Side-chain edits at the interface between a minibinder and Halarchaeum IbpA

The binder covers a mostly helical surface of IbpA, an HSP20 family molecular chaperone from Halarchaeum. Small and hydrophobic residues run along this surface, interspersed with arginines, and two loop leucines from later in the chain lie beside them. The binder is a helical miniprotein of 80 residues.

Target sequence: MSDLVTYGEAASRAVLKRVGRAMSRVQERTPLAVDVLESDDEYLLVFDAPGVETRDVEVTAEDGGVTVHIDRYREYRDGFRTLLAGRGLALDGHADLPADAAVSDPDTRAELRDDGTLHVYVPKGDAVAIE

Starting binder sequence: SKEDEEKLKKFFRLVVEQIQNFIKQQGDPETVEEFFEELLKDDDDDDAPLLKIIVYYFKDHGNMDPEEMIKYFLKILNLQ

A model of the two together, with the target as the first chain:
């Protein structure tokens, strides 16, 4: 009886660990949601970026669009131990922009907001056809 | 003992409830299938037999009452 309960507890904890890992991996494969907005002079990208700090975020100009990579961590919590670690840590997002978006312009800027969104401002330039 | 049985039920309930809640949240059958595939990846073998039993039982019985699943698992463990 005691050995059976010990086995069952250990097996259940191992299953919870694997459940958390599976949840995390599913989230990591799901692209971050993004809104694309436009003004006269620039585009605004609003990515979901939950539970991150500025140092966790990398924004890259790529193929006429913007790519966001988040590499966040699980903070140690004194007095608690983990039963299920379901949060994804490496998250990715991307948005394609119209041809007049100057994604590599030095005035491109990013702002992490308190509401858990990442704002990326991309200036407009002229769409240039080269003959 | 009665206390030992209640401890075991606690852990099985937590397992069942976490899986059921995750599936409910997804709404997309393909995401649920990916989740089960990730659960069943056979790289870690220490507790894989119980995990396989849980996953296949869950797939066969769907949204079964958690108390019925707990009874089933306790029965399997007592077959030793």
């Amino acid at each position: 009886m005691s050995d059976l309960v010990t086995y069952g507890e250990a097996a259940s904890r191992a299953v919870l660990k694997r459940v958390g890992r599976a949840m995390s991996r599913v989230q990591e494969r799901t692209p971050l949601a993004v809104d694309v907005l436009e003004s006269d002079d620039e585009y605004l990208l609003v990515f979901d970026a939950p539970g991150v700090e500025t140092r966790d975020v990398e924004v890259t100009a790529e193929d006429g669009g913007v790519t966001v990579h988040i590499d966040r961590y699980r903070e140690y919590r004194d007095g608690f131990r983990t039963l299920l670690a379901g949060r994804g840590l490496a998250l990715d997002g991307h948005a394609d922009l119209p041809a007049d978006a100057a994604v590599s312009d030095p005035d491109t800027r990013a702002e992490l907001r308190d509401d858990g969104t990442l704002h990326v401002y991309v200036p407009k330039g002229d769409a240039v056809a080269i003959e | 003992s009665k206390e030992d049985e209640e401890k075991l039920k606690k852990f099985f309930r937590l397992v069942v409830e976490q899986i059921q809640n995750f599936i409910k949240q997804q709404g997309d059958p393909e995401t649920v299938e990916e989740f089960f595939e990730e659960l069943l990846k056979d790289d870690d073998d220490d507790d894989a037999p119980l995990l396989k039993i849980i996953v296949y039982y869950f797939k066969d019985h769907g949204n079964m009452d958690p108390e019925e699943m707990i009874k089933y698992f306790l029965k399997i463990l007592n077959l030793q």

All structures and binding effects described here are predicted by computation, and none is an experimental observation. Each step edits the working design, meaning the best design so far, and is judged against it.

1. F11M/D47I is predicted to be advantageous, and both edits are carried forward. In binder helix 3, Asp47 lies against target Ala14, whereas Ile47 also reaches target Val15, a nonpolar patch that plausibly suits a branched hydrocarbon better than a carboxylate. In helix 1, Met11 keeps target Ser12 but gives up the phenylalanine's contacts with Glu9 and Arg13. Binder Asp42 also replaces Lys41 in a backbone hydrogen bond to target Arg18 and gains a salt bridge with Arg21. Neither edit can be credited alone.

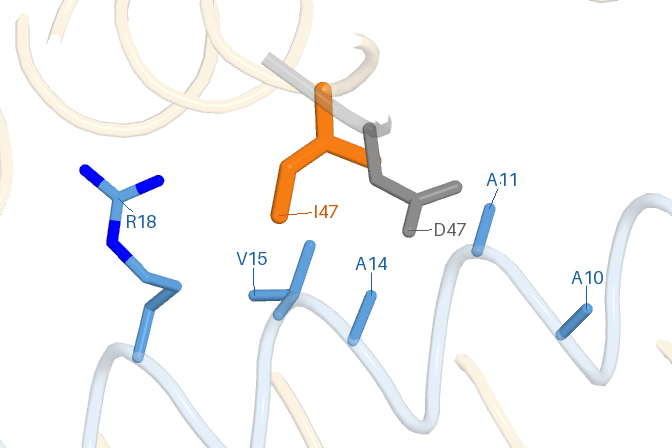
D47I, with the old side chain in gray, the new one in orange, and target Ala10, Ala11, Ala14, Val15 and Arg18 in blue. These views use one predicted model apiece and draw its polar contacts as dashes; only those that persist from model to model count as bonds in the text.

2. I19V/F35Y ranks far lower and is discarded. The shortened binder residue 19 still meets target Val19, but the ring at position 35 leaves that residue for Val26 while retaining Ala22 and Met23. The added hydroxyl may fit poorly in this nonpolar patch, although the smaller valine could also loosen the packing.

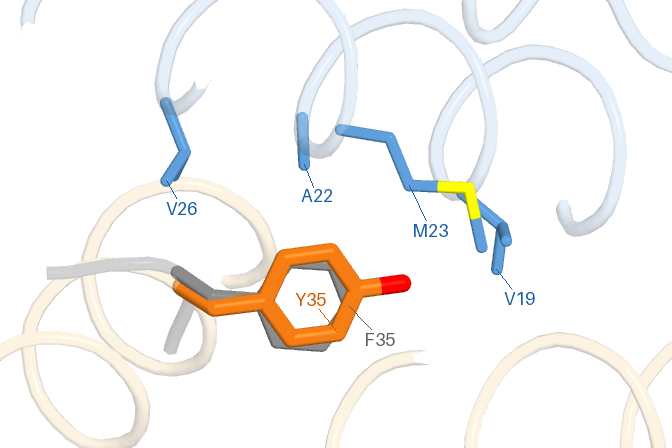
F35Y beside target Val19, Ala22, Met23 and Val26.

3. With D4S/F35I/D45W the modelled interface deteriorates. Binder Phe35 covers target Val19, Ala22 and Met23, whereas isoleucine only grazes Val26. Binder Trp45 forfeits the aspartate's salt bridge with target Arg18 and finds no lasting partner, and Ser4 keeps target Val5 but loses Met1. Lost packing and lost charge pairing may both contribute.

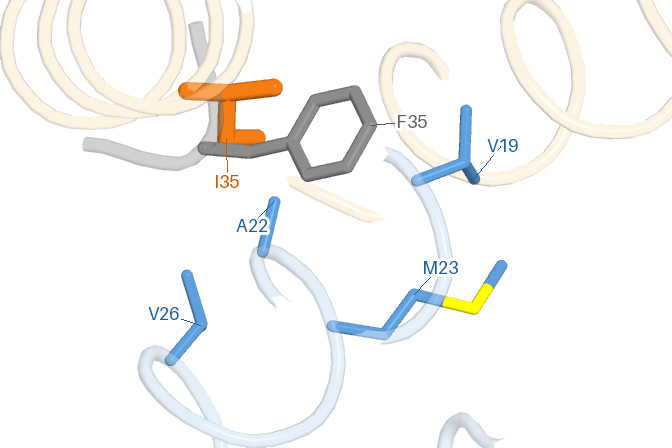
F35I with target Val19, Ala22, Met23 and Val26.

4. E34M/I53A is superior by the score and becomes the working design. In binder helix 2, Glu34 forms a salt bridge with target Arg29; methionine instead rests against Val26 and Arg29, while binder Glu37 takes over the bridge. The interface thus appears to gain nonpolar contact without sacrificing the charge pair. Binder position 53 has no persistent target contact in either form, though an indirect effect remains possible.

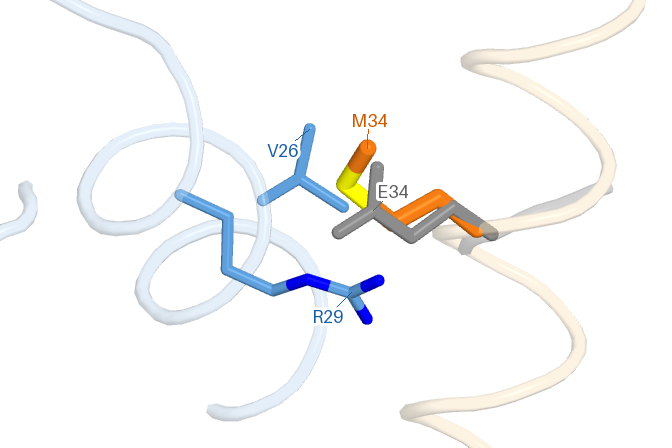
E34M next to target Val26 and Arg29.

5. K7H/D42Y is predicted to be tolerated, ranking about level, and is not adopted. Binder Lys7 only brushes target Val5, whereas His7 makes a hydrogen bond to Glu9. Binder Tyr42 preserves the backbone hydrogen bond to target Arg18 and trades the salt bridge with Arg21 for packing against it. The gains and losses may offset one another.

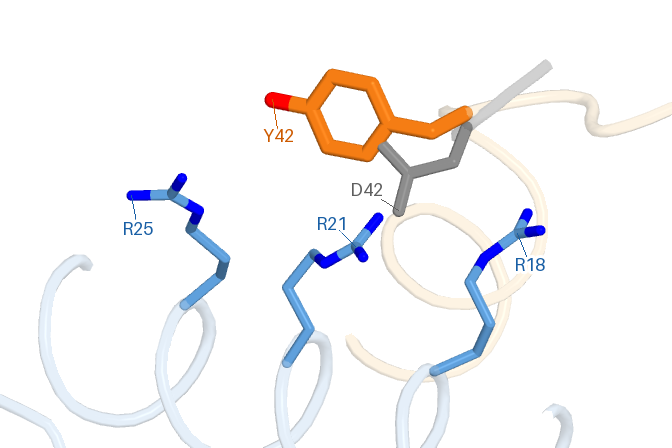
D42Y among target Arg18, Arg21 and Arg25.

6. E38D/L51N ranks lower than the working design. The shorter acid at binder position 38 pairs with target Arg18 and Arg25 in place of Arg25 and Arg29, and binder Glu37 loses its bridge to Arg29 too. Binder Leu51 lies against target Val15 and Arg18, which the polar asparagine scarcely reaches. Either the unpaired Arg29 or the thinner nonpolar cover could account for the decline.

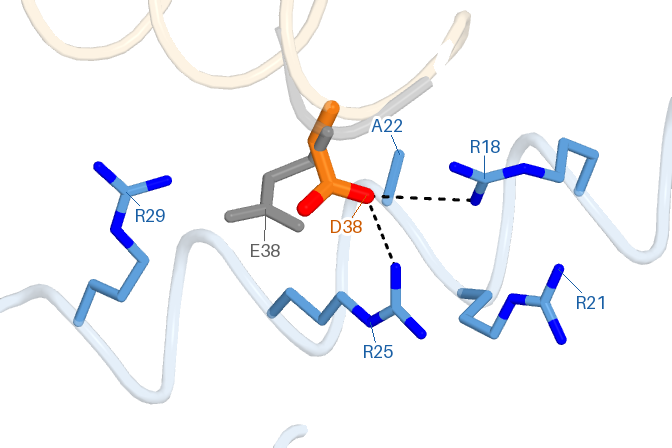
E38D with target Arg18, Arg21, Ala22, Arg25 and Arg29.

7. I19G/D43W is predicted to be severely damaging. Glycine removes the side chain with which binder Ile19 meets target Val19, and may also destabilize helix 1. In the binder loop, Trp43 settles against target Arg18, which the aspartate hardly touches, but binder Asp42 loses its bridge to target Arg21. A gap at position 19 is a likely cause, although the edits are not separated.

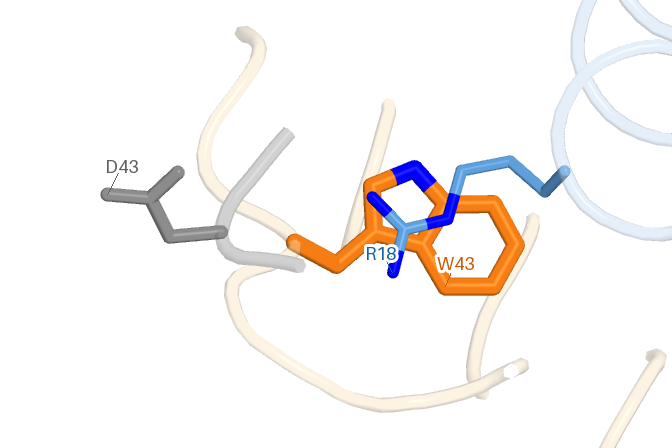
D43W beside target Arg18.

8. F35V/D42E/L51A is inferior by the score. Of the four target residues under binder Phe35 (Val19, Ala22, Met23 and Val26), valine retains only Ala22, and binder Ala51 loses the leucine's hold on target Val15 and Arg18. Binder Glu42 forms a salt bridge with target Arg18 at the expense of the backbone hydrogen bond and the Arg21 bridge. Shrinking two hydrophobic side chains probably leaves the target helix less well covered.

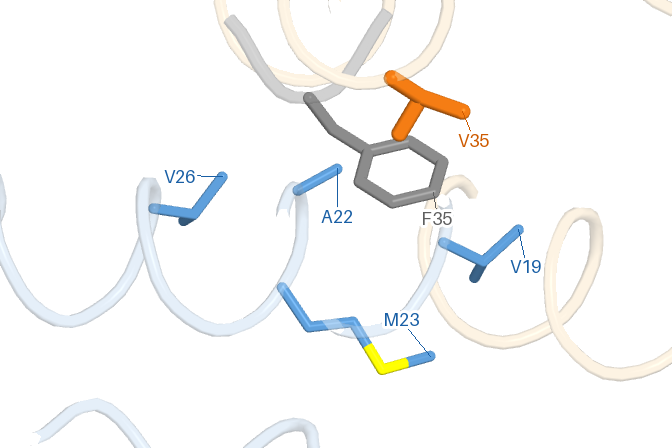
F35V with target Val19, Ala22, Met23 and Val26.

9. K7Y/F35Y/L39A ranks far lower. In the working design, binder Phe35 and Leu39 together span target Arg18, Val19, Ala22, Met23 and Val26, while binder Lys7 is peripheral. The variant cannot be placed reliably on the target, so there are no new contacts from which to explain the result.

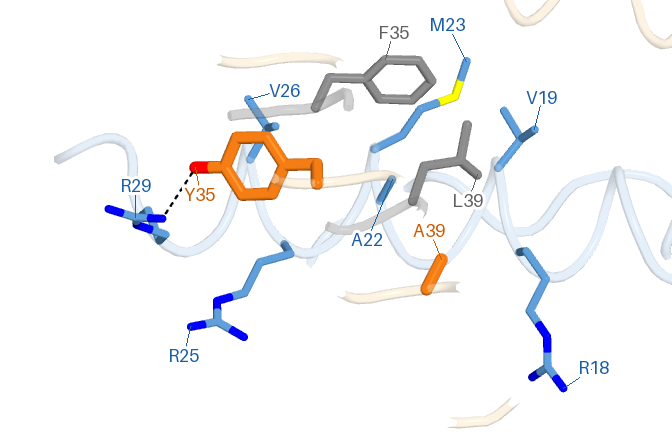
F35Y/L39A with target Arg18, Val19, Ala22, Met23, Arg25, Val26 and Arg29.

10. Q18N/L79Q leaves the ranking essentially unchanged and is not carried forward. Binder Asn18 contacts target Leu84 as the longer glutamine does, and binder position 79 has no stable target partner before or after. The preserved contact is consistent with the neutral outcome.

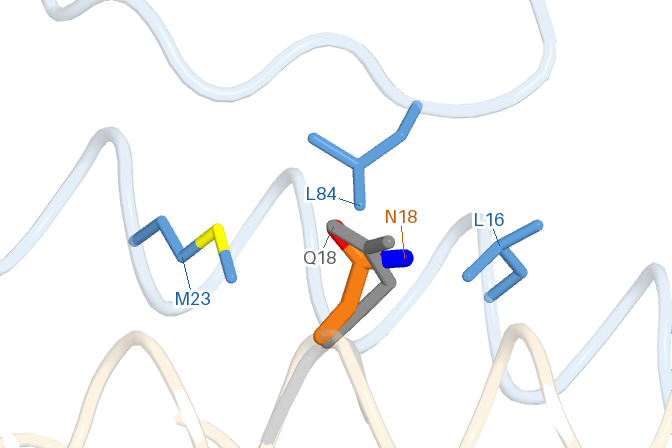
Q18N near target Leu16, Met23 and Leu84.

11. Q18N/F22S is predicted to be damaging. Binder Phe22 spans target Met23 and Val26, but serine keeps only Met23. Binder Asn18 touches target Leu16 as well as Leu84, and the bridge from binder Asp42 to target Arg21 disappears. Because Q18N is tolerated in step 10, removal of the aromatic ring is the more probable cause.

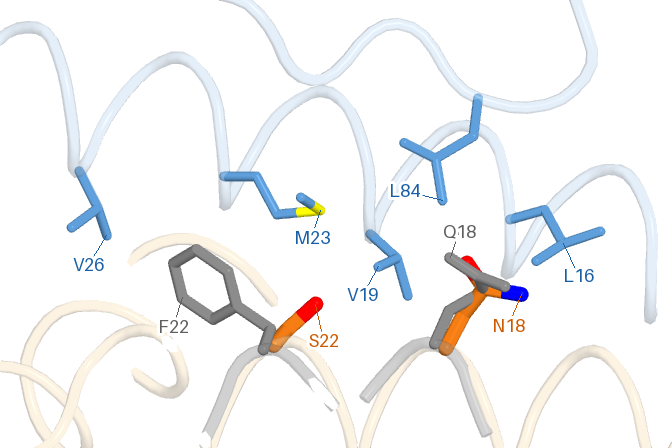
Q18N/F22S with target Leu16, Val19, Met23, Val26 and Leu84.

12. The modelled interface deteriorates sharply with F35R/L39M. Binder Arg35 retains only target Val26 and brings a positive charge close to Arg29, while binder Met34 loses both of those partners. Binder Met39 still covers target Val19 and Ala22 but lacks the leucine's packing and backbone hydrogen bond with Arg18. Charge repulsion may compound the loss of nonpolar contact.

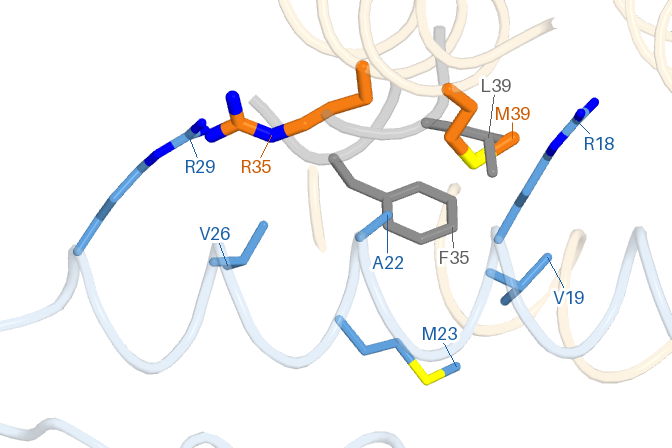
F35R/L39M with target Arg18, Val19, Ala22, Met23, Val26 and Arg29.

13. L8F/F12Y ranks lower. Although larger than leucine, binder Phe8 keeps only target Gly8 and loses Val5. Binder Tyr12 makes only glancing contact with target Ser12, on which the phenylalanine rests, and binder Met11 loses Ser12 as well. The helices may approach too closely over these small target residues to admit extra bulk.

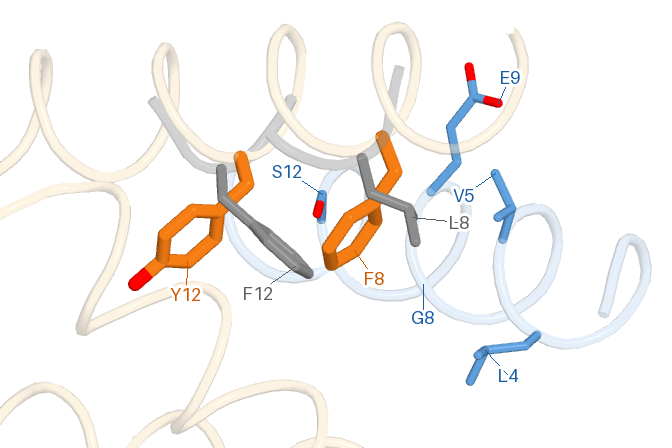
L8F/F12Y with target Leu4, Val5, Gly8, Glu9 and Ser12.

14. F22V/M34D is inferior to the working design by the score. Like serine before it, valine at binder position 22 holds target Met23 but loses Val26. Binder Asp34 still touches target Val26 and forms a salt bridge with Arg29, yet binder Glu37 loses its own. One charge pair therefore seems merely to replace another while hydrophobic bulk is lost.

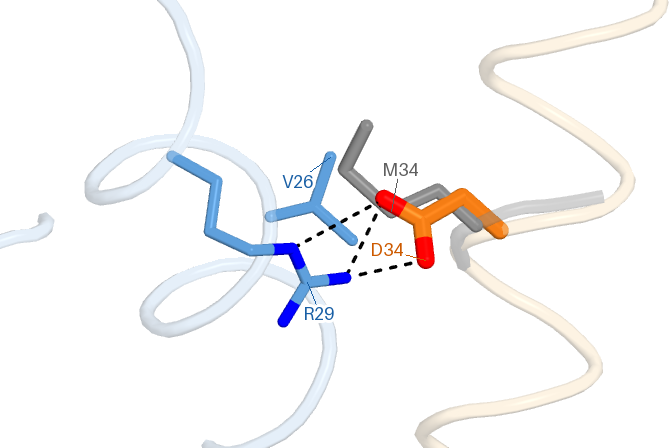
M34D next to target Val26 and Arg29.

15. D4S/M34A/I54S is predicted to be highly damaging. Binder Ala34 is almost out of reach of the methionine's partners, target Val26 and Arg29, and binder Ser54 loses the isoleucine's contact with target Val15. Binder residue 4 stays against target Val5, so the two hydrophobic truncations offer the more plausible explanation.

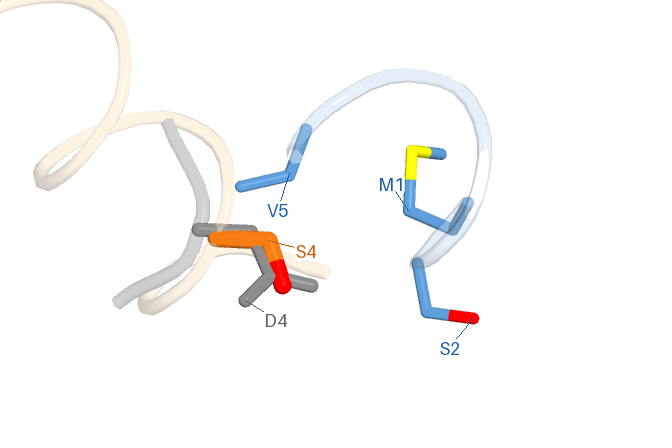
D4S near target Met1, Ser2 and Val5.

16. With V15Y/K41F the design ranks lower. Tyrosine at binder position 15 meets the same target residues as valine: Ser12, Val15 and Leu16. Binder Lys41 skims target Arg25, whereas Phe41 makes backbone hydrogen bonds to Arg18 and Arg21, and binder Asp42 loses its Arg21 bridge. These contacts do not clearly explain the decline, though the large ring may crowd its site.

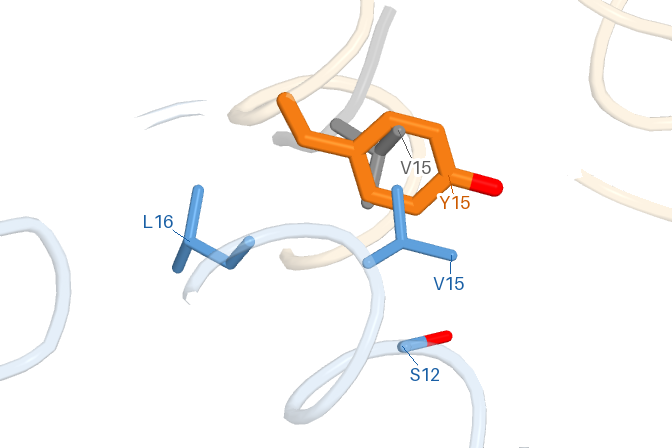
V15Y against target Ser12, Val15 and Leu16.

17. V15I/D43P/Q80N ranks higher, and all three edits are kept. Binder Ile15 retains target Ser12, Val15 and Leu16; binder residue 43 still only grazes target Arg18, and residue 80 remains without a regular partner. Binder Leu8 loses target Val5, and binder Asp42 its bridge to target Arg21, so the contacts do not account for the gain. Isoleucine might fill its site better, or proline might stiffen the loop.

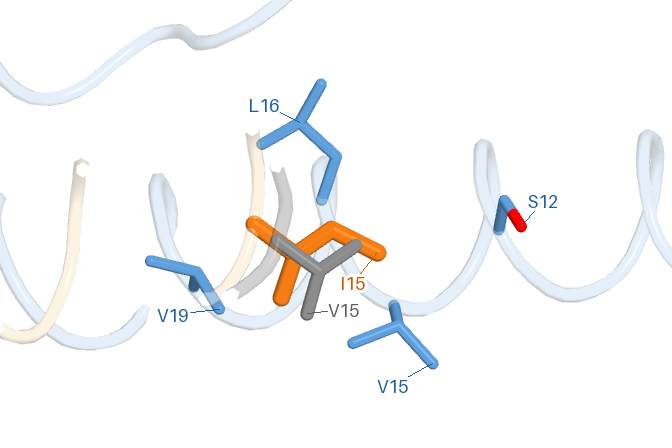
V15I against target Ser12, Val15, Leu16 and Val19.

The design from step 17 is the best overall. It carries F11M/V15I/E34M/D43P/D47I/I53A/Q80N, ranks far higher than the starting design, and has a confidently predicted interface.

Final binder sequence: SKEDEEKLKKMFRLIVEQIQNFIKQQGDPETVEMFFEELLKDPDDDIAPLLKAIVYYFKDHGNMDPEEMIKYFLKILNLN

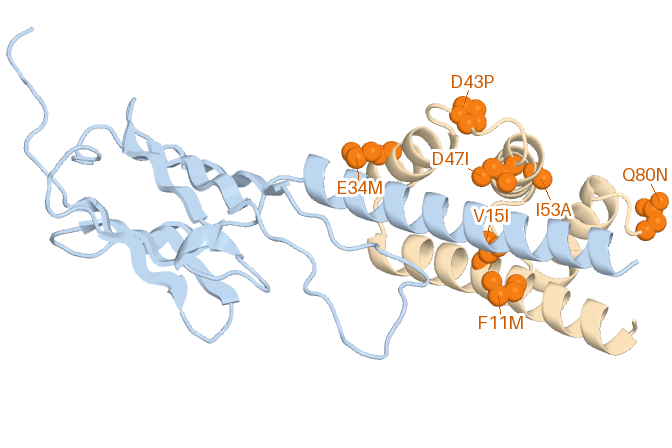
The final complex, with the target in pale blue, the binder in pale orange, and side chains that differ from the start as orange spheres.

The predictions favor continuous hydrophobic cover of the target helix from Val15 to Val26, although every step combines edits and preferences at single positions are therefore inferred. Binder Ile19, Phe35 and Leu39 surround target Val19, while binder Phe22 and Met34 extend the cover to target Met23 and Val26. Medium-sized aliphatic side chains at binder positions 15, 47, 50 and 51 suit the region around target Val15. Polar contacts are favored along the arginine-rich edge, where binder Glu38 pairs with target Arg25 and Arg29, binder Glu37 with target Arg29, and binder residues 39, 41 and 42 make backbone hydrogen bonds to target Arg18.

The predictions disfavor designs that shrink the central hydrophobic side chains or make them polar, replace binder Phe35 even with tyrosine, bring positive charge at that position near target Arg29, or introduce larger aromatic residues at binder positions 8, 12 and 15. Binder positions 7, 18, 42 and 79 appear more permissive, and the salt bridge to target Arg21 seems dispensable when the nonpolar packing is intact.